Student: A loop cysteine, with a leucine two places along, marks this site on alkylmercury lyase from Mycobacteriales.

The target is: MMNLEILYVPGCPNAAVLDQRLRRAATGQPMELHIAHRVVEDVDRARVTGMAGSPTLLVDGRDPFAIPGQAPSLSCRLYPREDGGLDGAPSVAVLHEALFPLAARS

The starting nanobody is: EVQLVESGGGLVQPGGSLTLSCAASGSIPSDIVFAWYRQAPGKKRELVAGISADGGIYYMDSVKGRFTISRDNAKNSVYLQMNSLRAEDTAVYYCAAIELRRDGDVYYWGQGTLVTVSS

How do they meet?

Tutor: Every structure here is modelled, and every binding verdict is a prediction drawn from those models, not a measurement. Binder D54 hydrogen-bonds with that cysteine, C76, and its neighbour S75. Binder V33 and S52 rest against target L78, L47 and Y58 against target L86, and Y37 bonds to the backbone of target G84.

Student: Before I order Y107R, does it hurt binding?

Tutor: No, it is predicted to help, and becomes the running best. In CDR3, tyrosine grazes target R81, G85 and L86, while arginine holds no lasting contact. The benefit may be indirect: binder L100 and G104 now engage target L86, and binder D103 bonds to target R81.

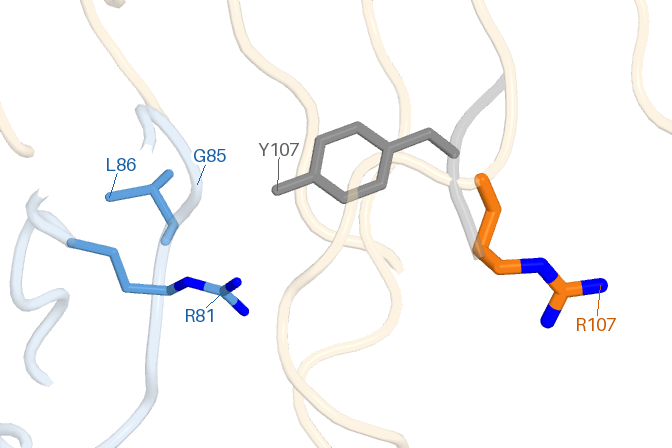
Y107R is shown with the old side chain gray, the new one orange, and target R81, G85 and L86 blue. Throughout, dashed lines are the polar contacts of just the one model drawn; the text follows the consensus of the predictions, so the two can differ.

Student: Claim: S52I+D54I+G104Q beats the running best. Agree or disagree?

Tutor: Disagree; predicted binding is far worse. Beforehand, CDR2 residues S52 and D54 meet target C76, and G104 shares a backbone hydrogen bond with target L86. The variant cannot be placed reliably. Isoleucine lacks aspartate's hydrogen-bonding side chain, but any of these substitutions could be responsible.

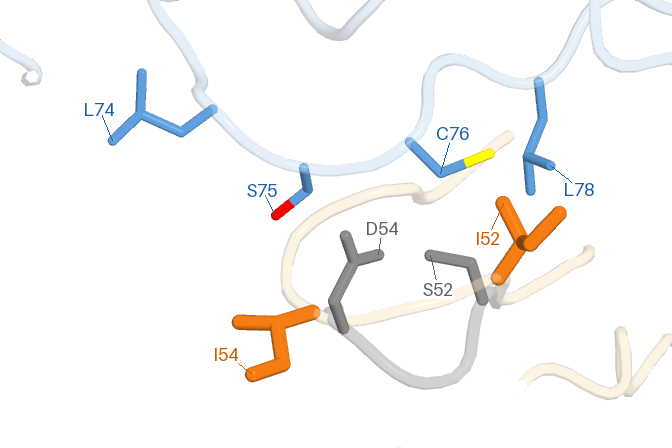
D54I and S52I are laid onto the earlier pose beside target S75, C76 and L78.

Student: What is your verdict on I57T: help, hindrance or neither?

Tutor: Neither, by prediction, so isoleucine stays. Both side chains at this CDR2 position only brush target L78, which may explain why added polarity matters little.

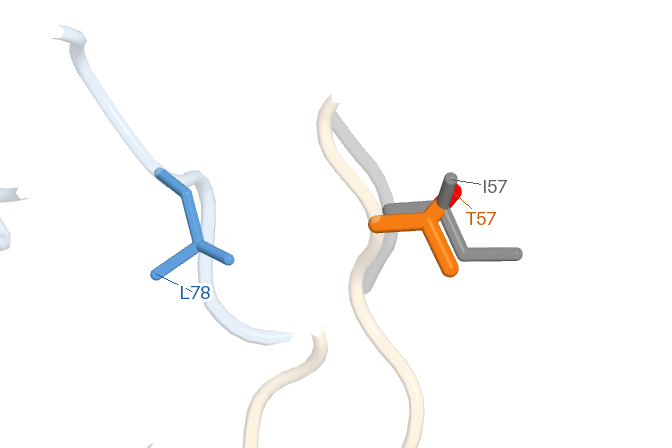
I57T is shown beside target L78.

Student: Would ordering G50Y+L100P cost me binding?

Tutor: Yes, predicted binding suffers badly, with no dependable pose. Binder G50 lies near target L78 and L86, and L100 presses against both and D87. Tyrosine might crowd the interface, or proline distort CDR3; their effects are not separated.

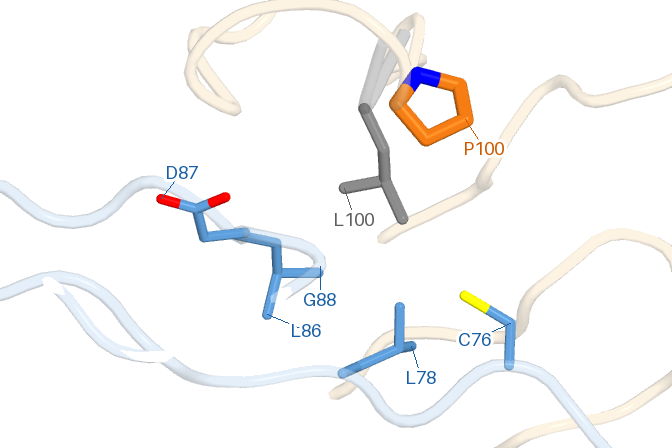
L100P is laid onto the earlier pose near target L78, L86 and D87.

Student: I claim D54Y+G55T+D105E binds better. Agreed?

Tutor: No, it is computed to be far worse. In the running best, D54 bonds to target S75 and C76, G55 skims S75, and D105 forms a salt bridge with target R81. The variant's placement is uncertain, so losing D54 is only a suspect.

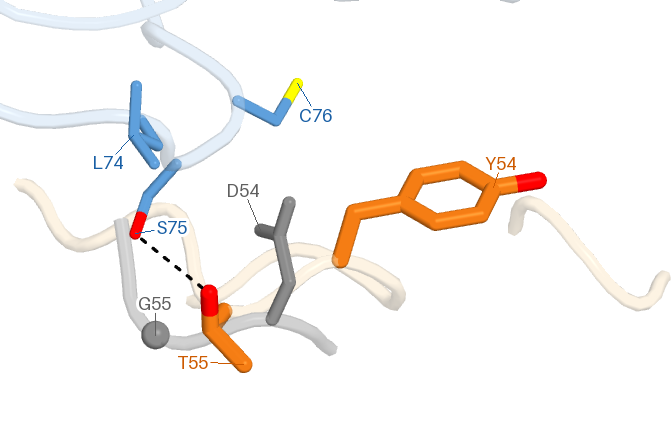
D54Y and G55T appear with target L74, S75 and C76.

Student: Is G104S+D105N+R107A a help or a hindrance?

Tutor: Neither, really, in the prediction, and it is not kept. Binder 104 loses its bond to target L86, while N105 gives up the salt bridge and bonds to that leucine's backbone, perhaps compensating. Binder 107 stays disengaged.

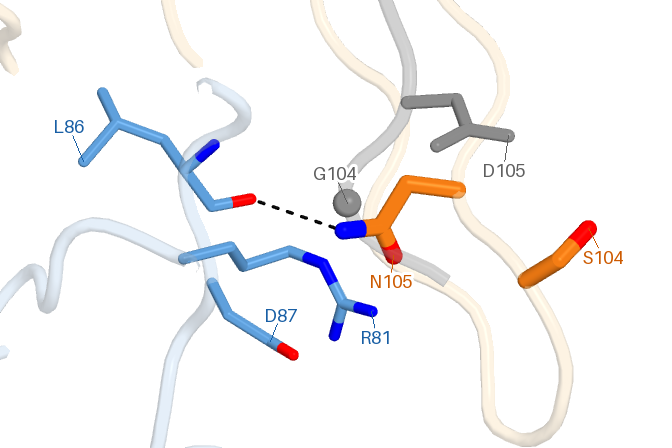
D105N and G104S appear with target R81, L86 and D87.

Student: Before V33H goes on the order sheet, does it hurt?

Tutor: Yes, modelled binding falls sharply. This CDR1 valine sits against target L78, whereas histidine finds no stable partner, and binder G104 loses its backbone bond. A polar ring probably suits that greasy surface poorly.

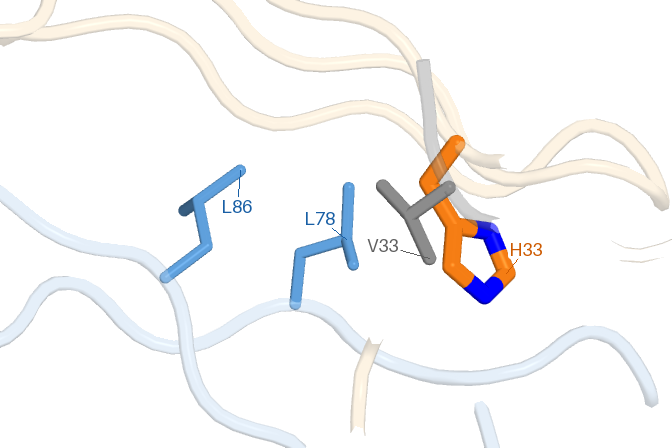
V33H is shown near target L78 and L86.

Student: Claim: G104S alone improves on the running best. Agree?

Tutor: Disagree; it is predicted to bind worse. The backbone bond to target L86 disappears, as does binder I98's contact there. Glycine may permit a loop shape that serine resists, a cost apparently offset when D105N and R107A accompany it.

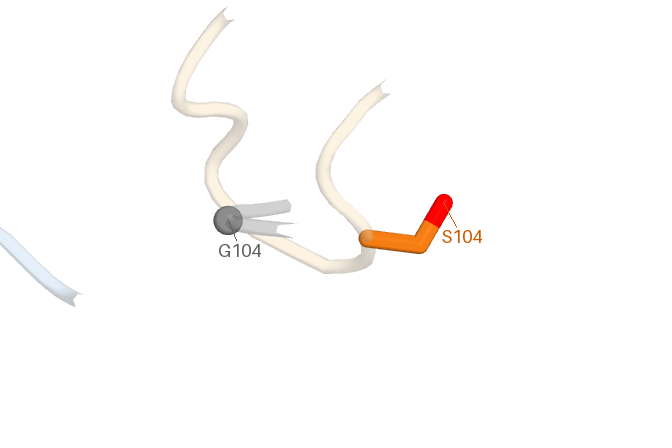
G104S is shown with the old binder laid onto the new pose and no target residue close enough to draw.

Student: Could you give me your verdict on A35K+G56T+D105Y?

Tutor: A large predicted hindrance, leaving no trustworthy pose. Binder A35 lies near target L86, G56 near target C76 and L78, and D105 pairs with target R81. Buried charge, crowding or the missing salt bridge could each contribute.

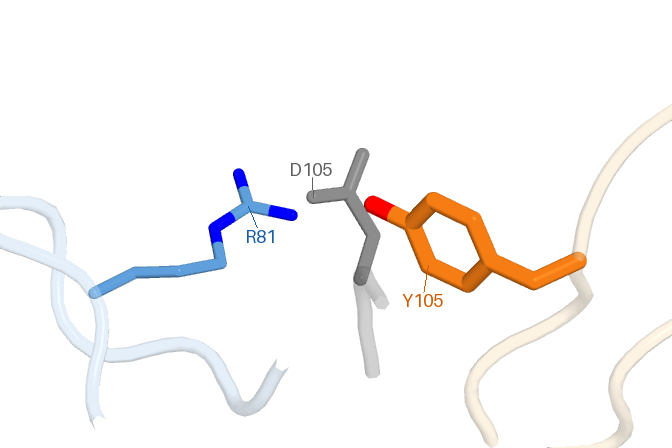
D105Y is laid onto the earlier pose beside target R81.

Student: If I order G50V+Y58W+G104K, does binding suffer?

Tutor: Yes, severely, by prediction. Beforehand, binder G50 borders target L78 and L86, Y58 covers both and P80, and G104 bonds to L86. No convincing arrangement emerges afterwards. Every substitution adds bulk, so crowding is plausible.

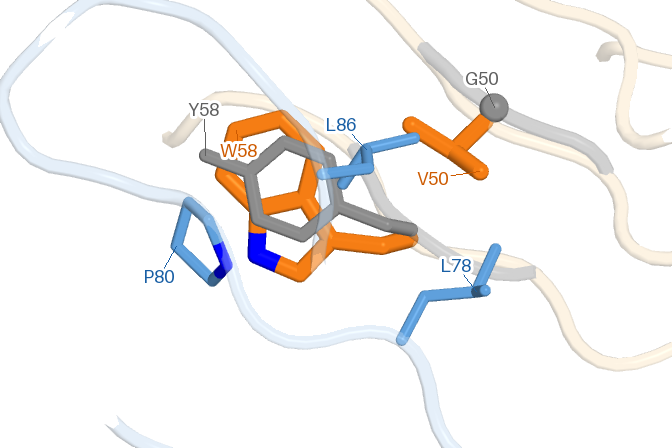
Y58W and G50V are laid onto the earlier pose near target L78, P80 and L86.

Student: Suppose I call G56H the better binder. Do you agree?

Tutor: No, it is expected to be far worse. Glycine merely skirts the target loop; histidine leans on target R77 and L78, but binder D54 loses its backbone bond to target S75. The added bulk may push CDR2 out of position.

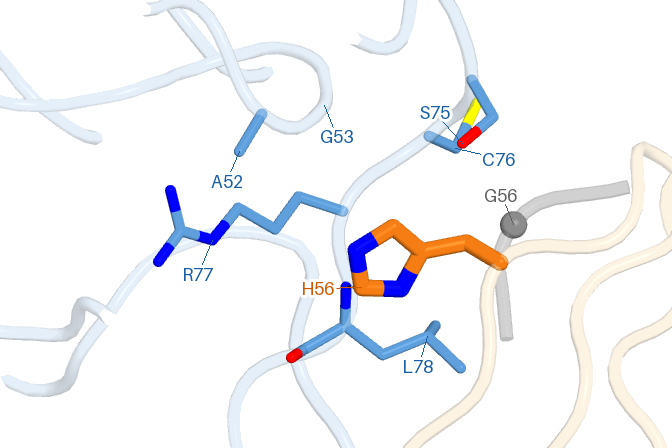
G56H appears with target S75, C76, R77 and L78.

Student: Help, hindrance or neither for Y58R+L100I?

Tutor: Neither, as modelled, so it is left behind. Arginine keeps target L78 and P80 but releases L86. Isoleucine keeps target L86 and D87, trading L78 for G88. Enough packing apparently survives.

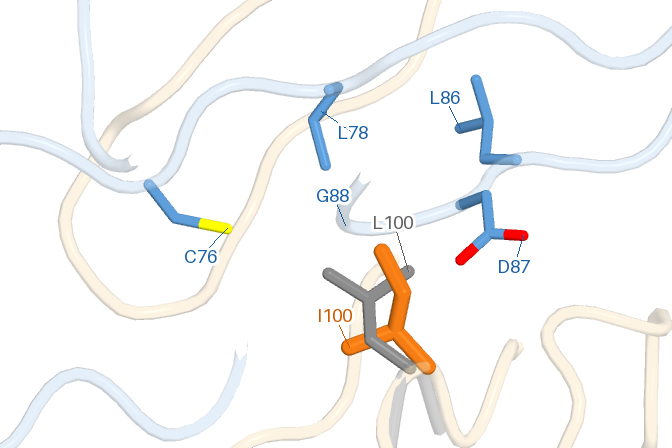
L100I appears with target L78, L86, D87 and G88.

Student: Does G55R+G56E+Y58M hurt, should I order it?

Tutor: Yes, predicted binding suffers. Methionine retains tyrosine's partners and adds target Y79, but the charged residues replacing the glycines make little contact. Binder Y37 loses its bond to target G84, and G104 its bond to target L86, suggesting an unfavorable shift.

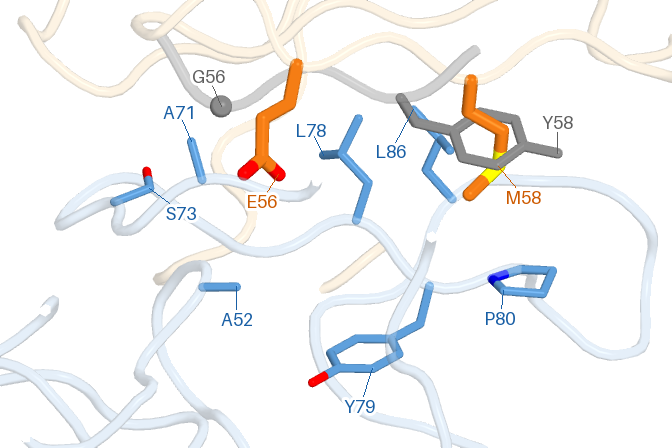
Y58M and G56E appear with target S73, L78, Y79, P80 and L86.

Student: Claim: Y58V outdoes the running best. Agree or disagree?

Tutor: Disagree; the prediction is about equal. Valine still meets target L78 and P80, though not L86. Binder Y37 and D54 each lose a hydrogen bond, while L47 gains one with target G84, possibly offsetting part of that.

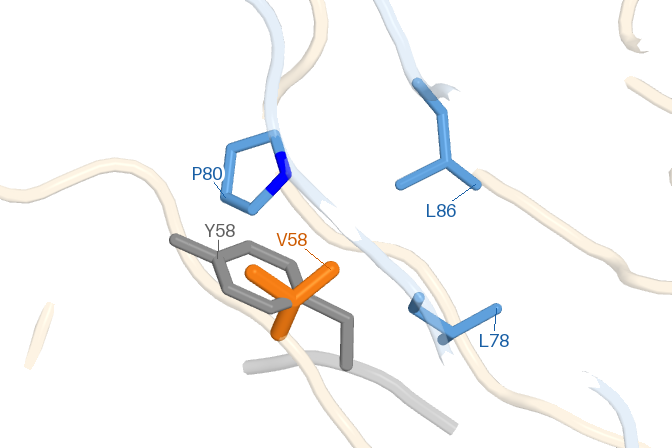
Y58V is shown with target L78, P80 and L86.

Student: And your verdict on Y58K?

Tutor: Neither help nor hindrance is predicted, so tyrosine stays. Lysine keeps only target P80, which binder M60 now also touches. The aromatic ring seems dispensable here.

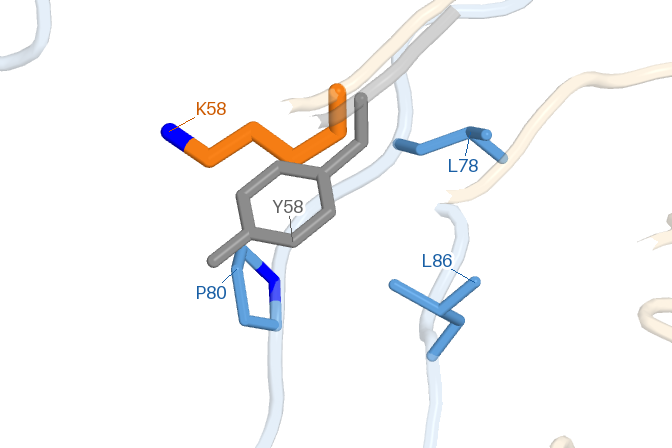
Y58K is shown with target L78, P80 and L86.

Student: Before I order V33W+G55Y+R102P, does it harm binding?

Tutor: No, it helps in the model and becomes the running best. Where valine meets only target L78, tryptophan spans C76, L78, L86 and D87. Binder 55 still grazes target S75, and 102 has no settled contact either way. The broad, largely nonpolar ring is the likeliest contributor, though it is not isolated. The gain comes despite binder G104 losing its backbone bond.

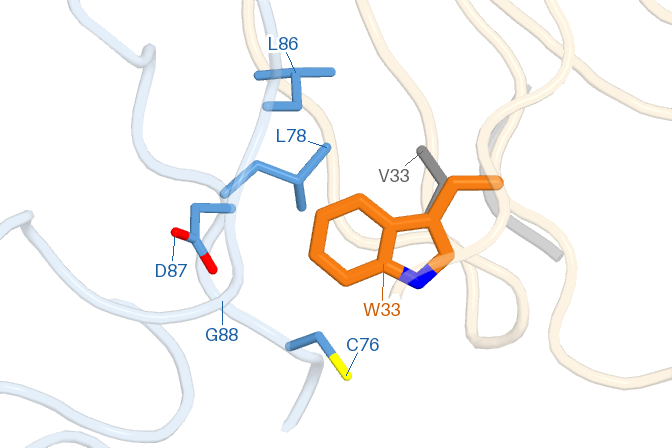
V33W appears with target C76, L78, L86, D87 and G88.

Student: Claim: D105S+R107Y binds better than that running best. Agree?

Tutor: Agree; it is predicted to bind better and is carried forward. Binder R107 pairs with target D83 but sits near the like-charged R81; tyrosine instead bonds to target L86's backbone. Binder 105 gives up only faint contacts, and P102 reaches target V17. Since Y107R helps in the starting design, the preference at 107 may depend on its surroundings, or D105S may supply the gain.

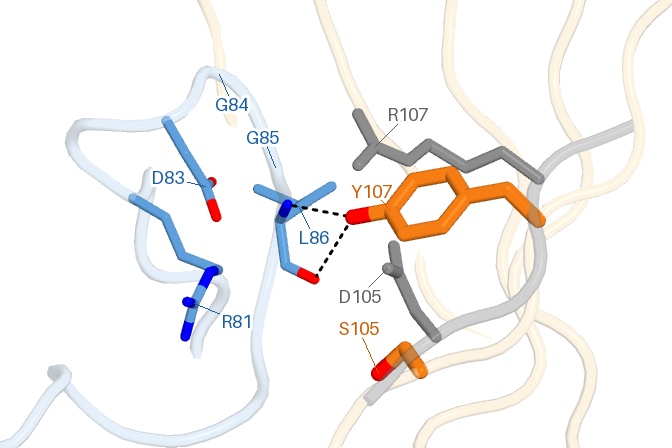
R107Y and D105S appear with target R81, D83 and L86.

Student: How do you judge Y55V+Y107H: help, hindrance or neither?

Tutor: A predicted hindrance. Valine skims target S75 as tyrosine does, while histidine keeps the bond to target L86 and adds packing there and at G85. Binder S105 gains hydrogen bonds, though P102 leaves target V17. The contacts do not clearly explain the decline.

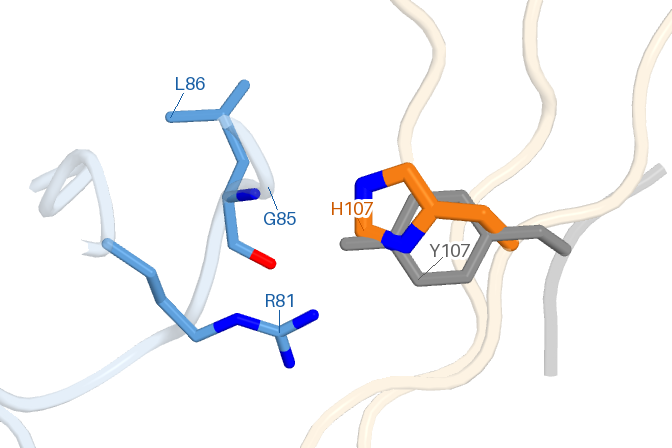
Y107H is shown with target R81, G85 and L86.

Student: Would W33V+Y58H+Y107E hurt if I ordered it?

Tutor: Yes, computed binding drops steeply. Binder 33 shrinks back to target L78 alone, 58 keeps only target P80, and 107 loses its bond to target L86. Uncovering that leucine from several sides probably matters, but no single substitution can be blamed.

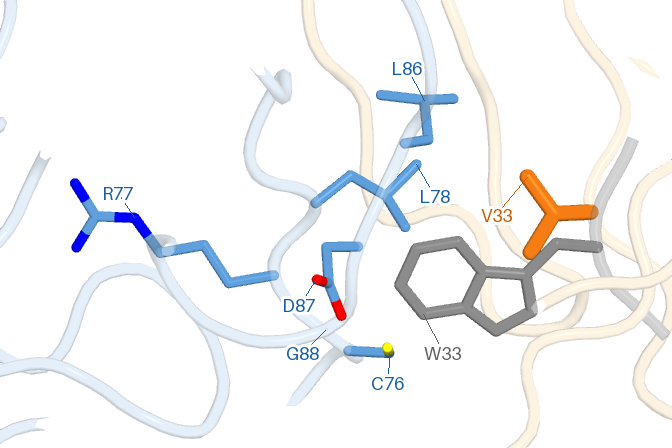
W33V appears with target C76, L78, L86, D87 and G88.

Student: Which design ranks best overall?

Tutor: The one carrying V33W+G55Y+R102P+D105S, with tyrosine back at 107. It is predicted to bind far better than the start, with a confidently modelled interface.

Its sequence is: EVQLVESGGGLVQPGGSLTLSCAASGSIPSDIWFAWYRQAPGKKRELVAGISADYGIYYMDSVKGRFTISRDNAKNSVYLQMNSLRAEDTAVYYCAAIELRPDGSVYYWGQGTLVTVSS

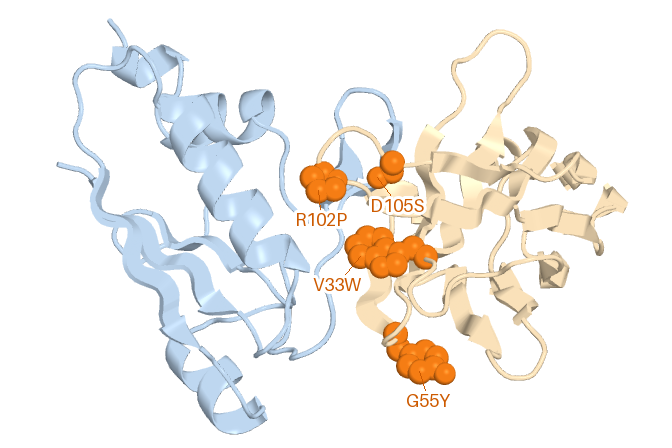
The final complex shows the target pale blue and the binder pale orange, with side chains that differ from the start as orange spheres.

Student: So what does this target want from a binder?

Tutor: The predictions favor nonpolar cover over target L78, P80 and L86, supplied by a broad W33 together with L47, Y58 and I98. Around that patch they favor side chains that hydrogen-bond to the target's backbone: binder D54 to C76, Y37 to G84 and Y107 to L86. At the edge, binder L100 meets target D87, while P102 touches target V17 and bonds through its backbone to R21.

Binder 58 tolerates valine or lysine, and 57 threonine, at least before W33 arrives. The predictions disfavor histidine at 33 or 56, and serine alone at 104. Every variant replacing G50 or D54 also fares badly, though always alongside other substitutions, so the cautious course is to keep that aspartate and leave 50 and 56 small.